# Tuning a minibinder against a bacterial DUF2442 protein

The target was a bacterial DUF2442 domain-containing protein. The site was built mostly from loops, with exposed aromatic side chains sitting among charged ones.

Target sequence: MPRVVKVEPRADYCLYAKFSDGVEGEVDLSQRLFGPVFEPLREVSLFNQASIDEYGVICWPNGADLAPDALHAQLLAAVSVQR

Starting binder, 94 residues: ESRYEFFRRFYEALEAEGIDFENLSREELRELFERFARENGAEFFIRSYSISGVRFILRVIRENPELAERLLEEYREGPEDPQDYFNENYLLAQ

Folding the sequences together gives this model.
């Protein structure tokens, strides 16, 4: 069961993420920052507080978090598309 | 059991215990969600949803159960995060 082991906020609301199974890459969240818990992440200082909880899930102090299997699939799909 | 029926039953279980899910911390909601999923043979849902996504789904079930049913039945598993799907389509369905 892959867990996130590294997260790095990047410019333009991107995150670098790496899973315990070696799947890694950047995810672009710029088009996903709407709704009650994600819109506040447009504040860069809050976005940059992304961390990994004890369950291996990327989360923010305001309670936003990312679905682990969807993120893993997103990074896998990005790898398969790259040349 | 459908995704809608699972979340509707979870919502009803919380209501039966007098629990307002909006007042739960992320960790408290995670504990209840994971326990309910395991007890109902739906353990594979635990990694399919973020906890903020679970909270949003429960909110839509409370406010507009017919919309919640439609969105949960139409959501296709894949790379799209369920919370992104729900946020986008909830606004369009206003």
């Amino acid at each position: 069961m892959p867990r996130v082991v590294k997260v790095e906020p990047r410019a333009d609301y991107c995150l670098y993420a790496k899973f315990s199974d070696g799947v890694e890459g950047e995810v672009d969240l710029s088009q996903r920052l709407f709704g009650p818990v994600f819109e506040p992440l447009r504040e860069v200082s809050l976005f940059n507080q992304a961390s990994i909880d004890e369950y291996g899930v990327i989360c923010w102090p305001n309670g936003a978090d990312l679905a682990p299997d969807a993120l893993h699939a997103q990074l896998l799909a990005a790898v398969s598309v790259q040349r | 059991e459908s995704r809608y029926e699972f979340f509707r039953r979870f919502y009803e279980a919380l209501e039966a215990e007098g629990i307002d899910f909006e007042n739960l911390s992320r960790e408290e909601l995670r504990e209840l969600f994971e326990r309910f999923a395991r007890e109902n043979g739906a353990e594979f849902f635990i990694r399919s949803y973020s906890i903020s996504g679970v909270r949003f789904i429960l909110r839509v079930i409370r406010e507009n159960p017919e919309l919640a049913e439609r969105l949960l039945e139409e959501y296709r598993e894949g790379p799209e995060d369920p919370q992104d799907y729900f946020n986008e389509n909830y606004l369009l369905a206003q």

All the structures and binding changes here were predicted by computer, and none was measured.

## Round 1: E88R

Binder Glu88, in helix 6, rested against target Phe34. The E88R variant was predicted to be the stronger binder and became the best design so far. Arg88 only grazed Phe34, so the contacts did not explain the gain, though a more positive binder may have suited this acidic target.

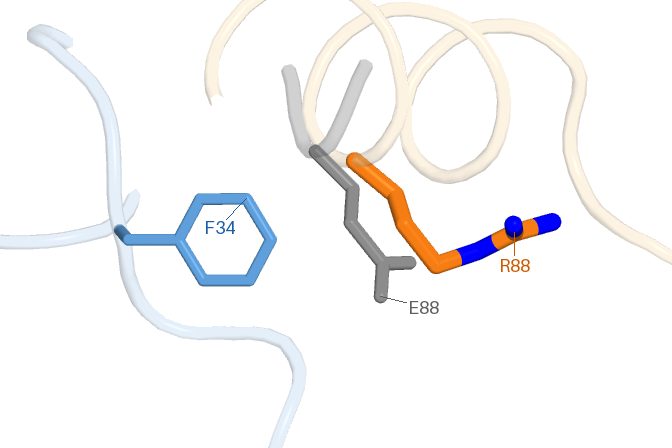
E88R beside target Phe34, with the old side chain gray, the new one orange and the target residue blue. In every panel, a dashed line is a polar contact in that particular model; a bond that most other predictions lack is treated as absent in the text.

## Round 2: R26F and Q83D

Binder Arg26, in helix 2, formed salt bridges with target Asp53 and Asp65, while Gln83, in helix 6, lay against target Phe38. Predicted binding dropped sharply with R26F and Q83D, and both were discarded. Phe26 touched target Asp65 with no charge to offer it, and Asp83 sat away from Phe38. Either substitution could have been responsible.

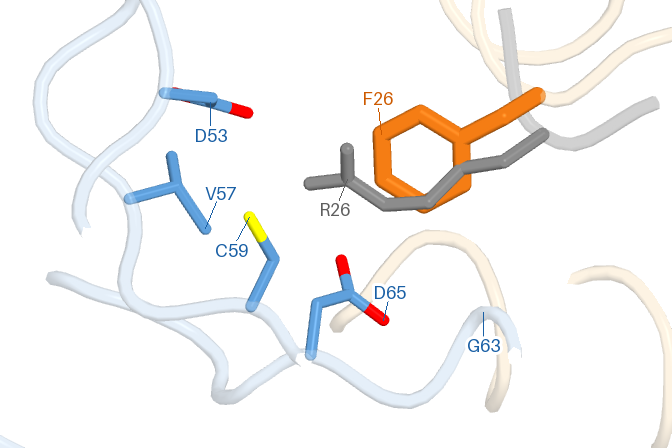
R26F near target Asp53, Cys59 and Asp65.

## Round 3: R47I, S52V and D84R

Binder Arg47 (helix 3) paired with target Asp69, Ser52 (helix 4) hydrogen-bonded to target Asp65, and Asp84 (helix 6) paired with target Arg32. Together, the substitutions were expected to leave the binder holding on far less tightly, and none was kept. The variant could not be placed reliably. Plausibly, the hydrophobic replacements left target carboxylates without partners, while Arg84 faced a like charge.

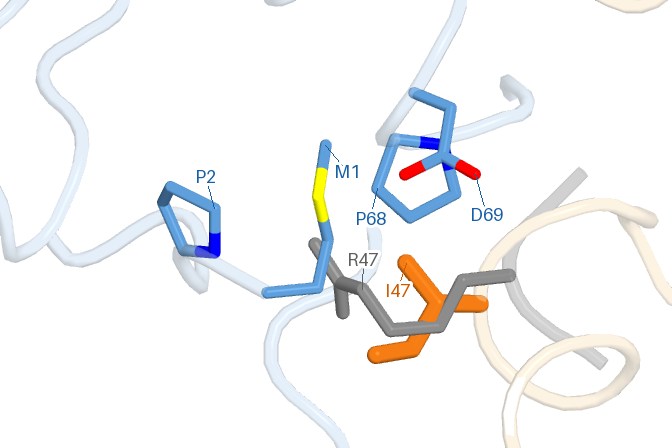
R47I near target Met1, Pro2 and Asp69.

## Round 4: I46A

Binder Ile46, in helix 3, had no lasting contact with the target. The I46A variant was predicted to associate less readily than the best design so far and was set aside. Ala46 also stayed clear, but neighbouring Arg47 lost its bonds to target Pro2 and Asp69. The larger side chain may have helped position that arginine.

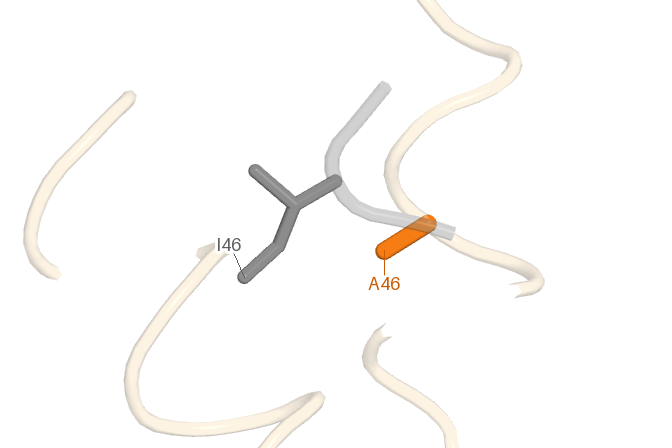
I46A, with no target residue near enough to draw.

## Round 5: G53H and P79I

Binder Gly53, in helix 4, brushed target Asp65. Loop residue Pro79 sat against target Ala73 and Gln74, with a backbone hydrogen bond to the latter. In the prediction, the binder bearing G53H and P79I badly underperformed the best design so far and was dropped. Neither new residue held a target contact. Glycine and proline both shape the backbone, so replacing them may have disturbed the local geometry.

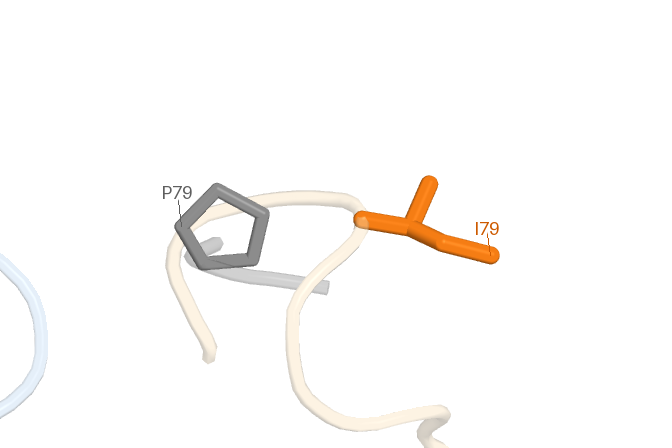
P79I, with the old binder laid onto the new pose and no target residue near enough to draw.

## Round 6: D81N and L91S

Binder loop residue Asp81 formed a salt bridge with target Arg32 and a hydrogen bond to the backbone of target Ala67. Leu91, in helix 6, leaned on target Phe34. Relative to the best design so far, D81N with L91S raised predicted affinity, and both were carried forward.

Asn81 only skimmed target Ala70, while Ser91 kept the Phe34 contact and hydrogen-bonded to the backbone of target Gly35. Elsewhere, binder Ser50 gained a bond to the backbone of target Asp65, and binder Arg47 lost its hydrogen bonds to the target backbone. The new bonds may have outweighed the losses, but neither substitution was tested alone.

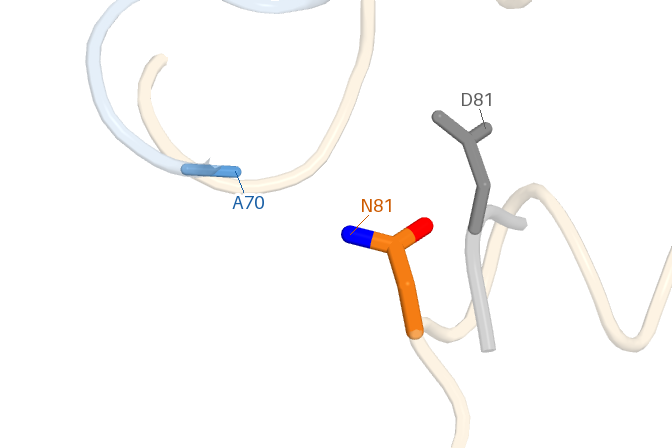
D81N near target Ala70, with the old binder laid onto the new pose.

## Round 7: E27K, I46A and I51A

Binder Glu27, in helix 2, hydrogen-bonded to target Tyr55 but sat near the like charge of target Glu54. Ile46 still lacked a steady contact, and the backbone of Ile51, in helix 4, bonded to target Asp65. The triple variant was modelled as the stronger binder and became the best design so far.

Lys27 lay against Tyr55, Ala46 stayed clear, and Ala51 scarcely reached Asp65. The like-charge pairing was gone, but the contacts did not single out a cause. I46A may have been tolerated this time because the Arg47 hydrogen bonds had already been lost.

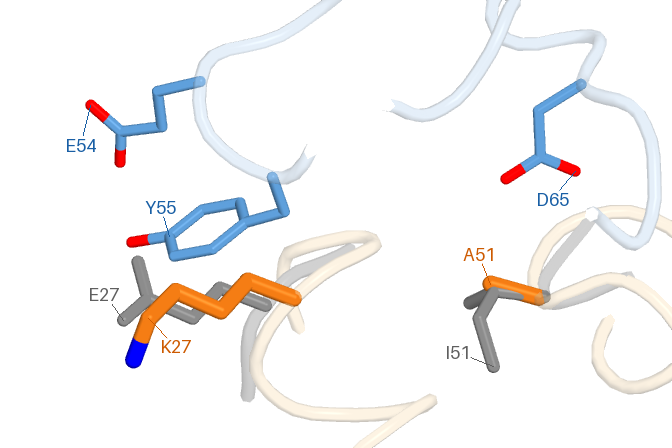
E27K and I51A near target Glu54, Tyr55 and Asp65.

## Round 8: K27E

Binder Lys27 rested on target Tyr55. With K27E restoring the original glutamate, predicted binding stayed about level, and lysine was retained. Glu27 touched the same ring, and binder Arg30 gained a salt bridge with target Asp65. This suggested that the charge at position 27 was not the main source of the previous gain.

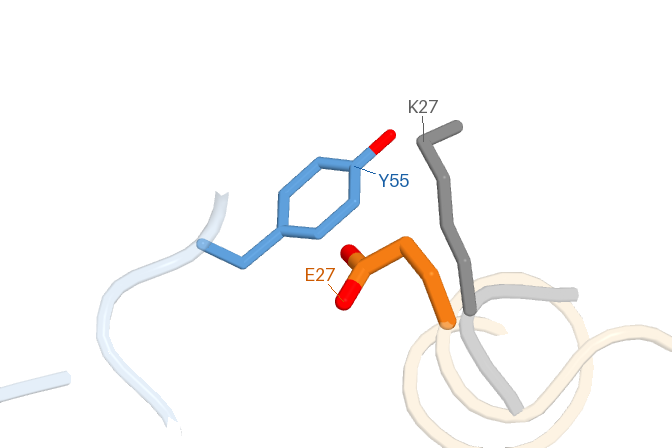
K27E beside target Tyr55.

## Round 9: K27R and R30E

In binder helix 2, Lys27 touched target Tyr55 and Arg30 touched target Met1. K27R with R30E was expected to leave binding about as tight, and the pair was not adopted. Arg27 kept the Tyr55 contact, while Glu30 had no steady partner. Tyr55 apparently accepted long side chains of either charge, and the Met1 contact seemed dispensable.

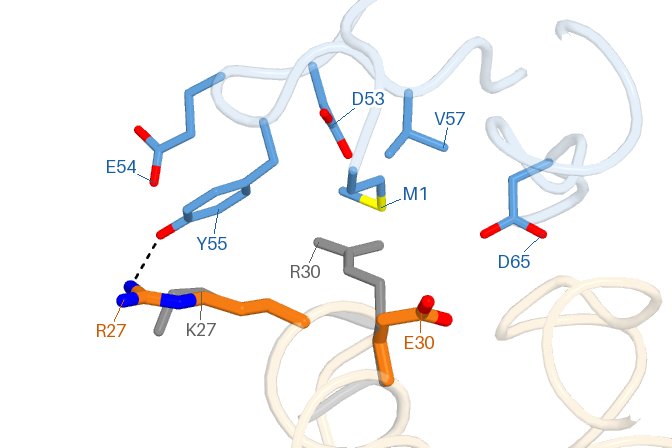
K27R and R30E near target Met1, Asp53, Tyr55 and Asp65.

## Round 10: Y49R and S52T

Binder loop residue Tyr49 grazed target Ala67. Ser52 nestled against target Ala64 and hydrogen-bonded to both the backbone and side chain of target Asp65. With Y49R and S52T, the binder was predicted to associate far less readily, so neither was kept. No dependable bound arrangement emerged. Threonine retains a hydroxyl, but its extra methyl may have crowded the site, and Y49R could also have contributed.

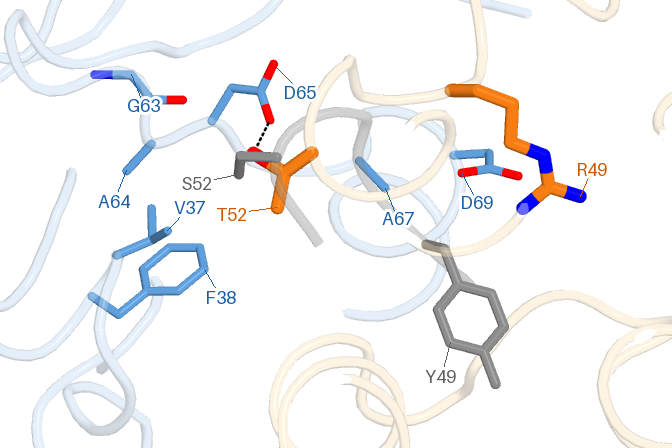
S52T and Y49R near target Ala64, Asp65 and Ala67.

## Round 11: R26F, S52Y and R88S

Binder Arg26 paired with target Asp53 and Asp65, Ser52 bonded to that same Asp65, and Arg88 by now rested on target Phe34. The binder bearing all three substitutions fell far short of the best design so far in predicted binding and was discarded.

The binder shifted, bringing Phe26 onto target Val37 and Gly63, and Tyr52 onto target Val37 and Phe38. Ser88 stayed on Phe34, but binder Ser50 lost its hydrogen bonds to Asp65. The new hydrophobic contacts seemed a poor exchange for that polar network.

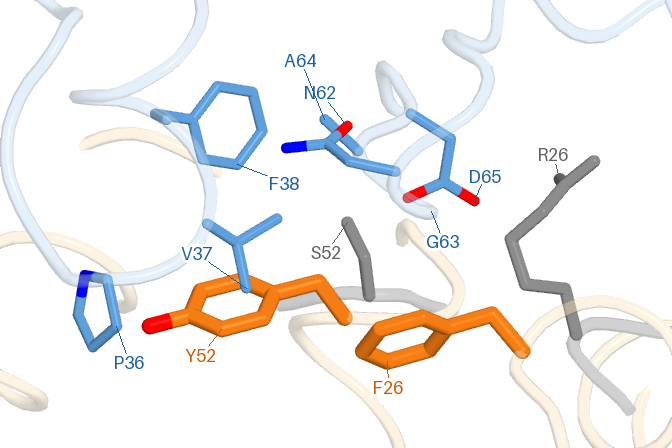
S52Y and R26F near target Val37, Phe38, Gly63 and Asp65.

## Round 12: S50E and D84P

Binder loop residue Ser50 hydrogen-bonded to target Asp65 and fitted against target Leu66 and Ala67, while Asp84 paired with target Arg32. Against the best design so far, S50E with D84P greatly lowered predicted affinity, and both were rejected. The binder's placement became uncertain. Glutamate may have repelled Asp65, and proline may have distorted helix 6.

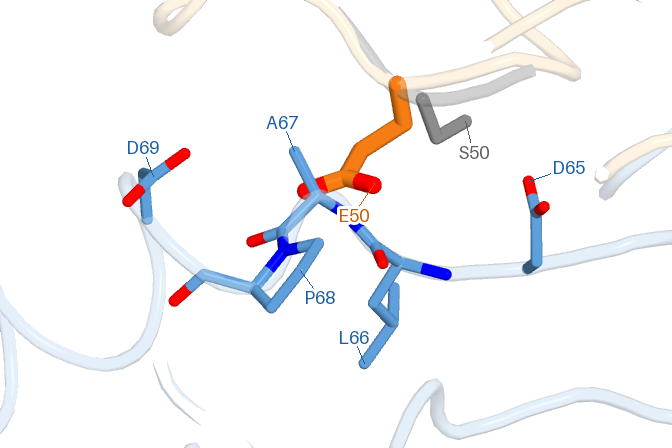
S50E near target Asp65, Leu66 and Ala67, with the variant laid onto the earlier design's pose.

## Round 13: S52F

Binder Ser52, which engaged target Ala64 and Asp65, was changed alone here. The S52F variant was computed to be a much weaker binder and was not kept. It had no reliable position on the target. Phenylalanine removed the hydroxyl and added bulk, so this spot probably needed a small hydrogen-bonding residue, consistent with the valine, threonine and tyrosine variants.

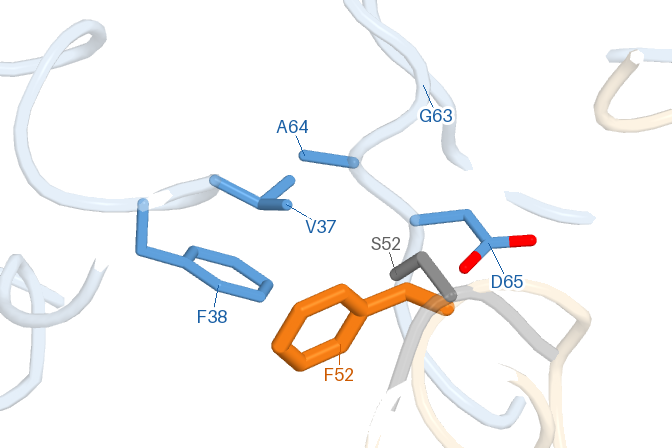
S52F near target Val37, Phe38, Ala64 and Asp65.

## Round 14: R26S

Binder Arg26 bridged target Asp53 and Asp65 and touched target Cys59. Given R26S, modelled binding held roughly steady, and arginine stayed in the design. Ser26 made no lasting contact, but binder Arg30 moved against target Val57 and paired with Asp65. That second arginine may have covered for the first.

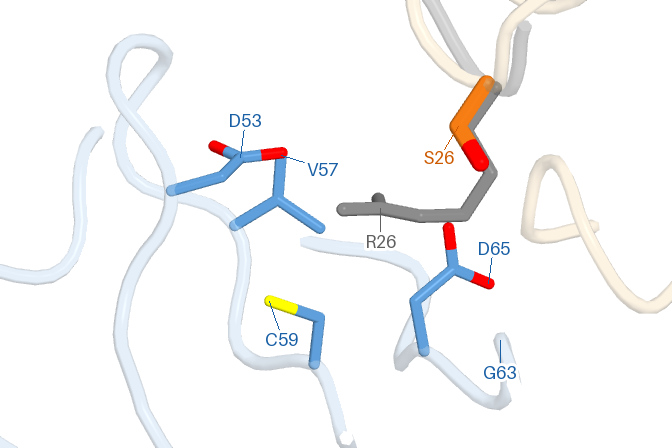
R26S near target Asp53, Val57, Cys59 and Asp65.

## Round 15: R30I

Binder Arg30 lay against target Met1. R30I was predicted to leave the binder attached about as tightly and was not carried forward. Ile30 had no steady target contact. As with R30E, the loss seemed cheap, perhaps because binder Arg26 was still there to meet the target's aspartates.

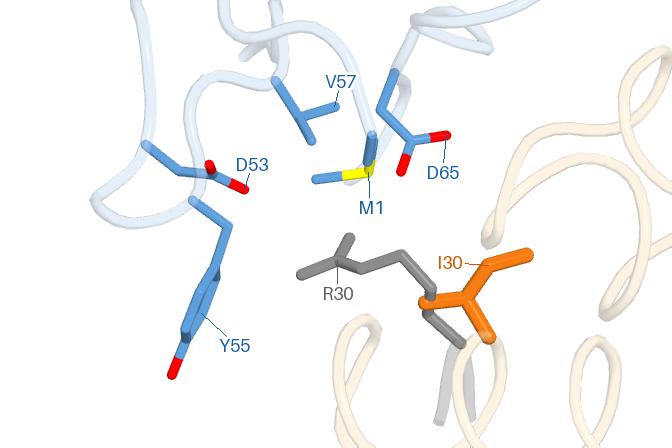
R30I near target Met1, Asp53 and Asp65.

## Round 16: Y49A, S50R and Y90M

Binder Tyr49 brushed target Ala67, Ser50 bonded to target Asp65, and Tyr90, in helix 6, sat on target Pro36. The triple variant was predicted to associate much less readily than the best design so far and was dropped. No trustworthy complex resulted. Arginine may have been too large for position 50 despite its complementary charge, although losing the tyrosines could also have mattered.

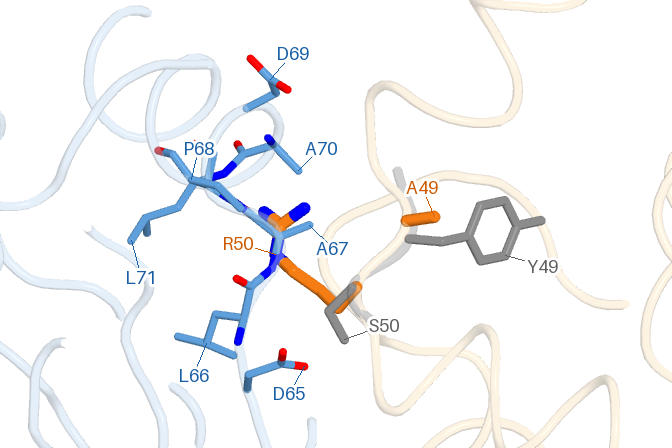
S50R and Y49A near target Asp65, Leu66 and Ala67, with the variant laid onto the earlier design's pose.

## The final design and what the target wanted

The overall best design carried E27K, I46A, I51A, D81N, E88R and L91S. It was predicted to bind far better than the start, with a confidently modelled interface.

Final sequence: ESRYEFFRRFYEALEAEGIDFENLSRKELRELFERFARENGAEFFARSYSASGVRFILRVIRENPELAERLLEEYREGPENPQDYFNRNYSLAQ

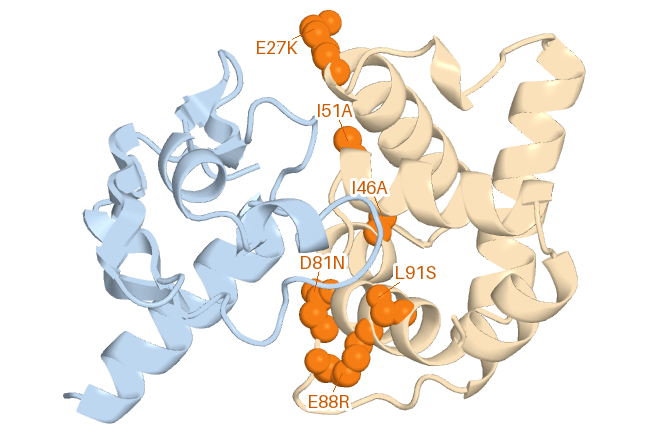
The final complex, with the target pale blue, the binder pale orange and the side chains that differ from the start as orange spheres.

The predictions favored small hydrogen-bonding side chains at binder positions 50 and 52, gripping target Asp65. The case for Ser52 was firmer, since Ser50 was never changed alone. An arginine within reach of the target's aspartates also appeared useful, and either position 26 or 30 seemed able to supply it. Position 27 accepted lysine, arginine or glutamate against target Tyr55.

Along helix 6, the favored design paired Asp84 with target Arg32, set Asn87, Arg88 and Ser91 around target Phe34, and placed Tyr90 on target Pro36, with Ser91 also bonding to the backbone of target Gly35. Most of those contacts were not tested individually.

The clearest thing to avoid was bulk at binder position 52. On the weaker evidence of combined substitutions, the predictions also disfavored long charged residues at 50, phenylalanine at 26, arginine or proline at 84, and replacing Gly53 and Pro79 together.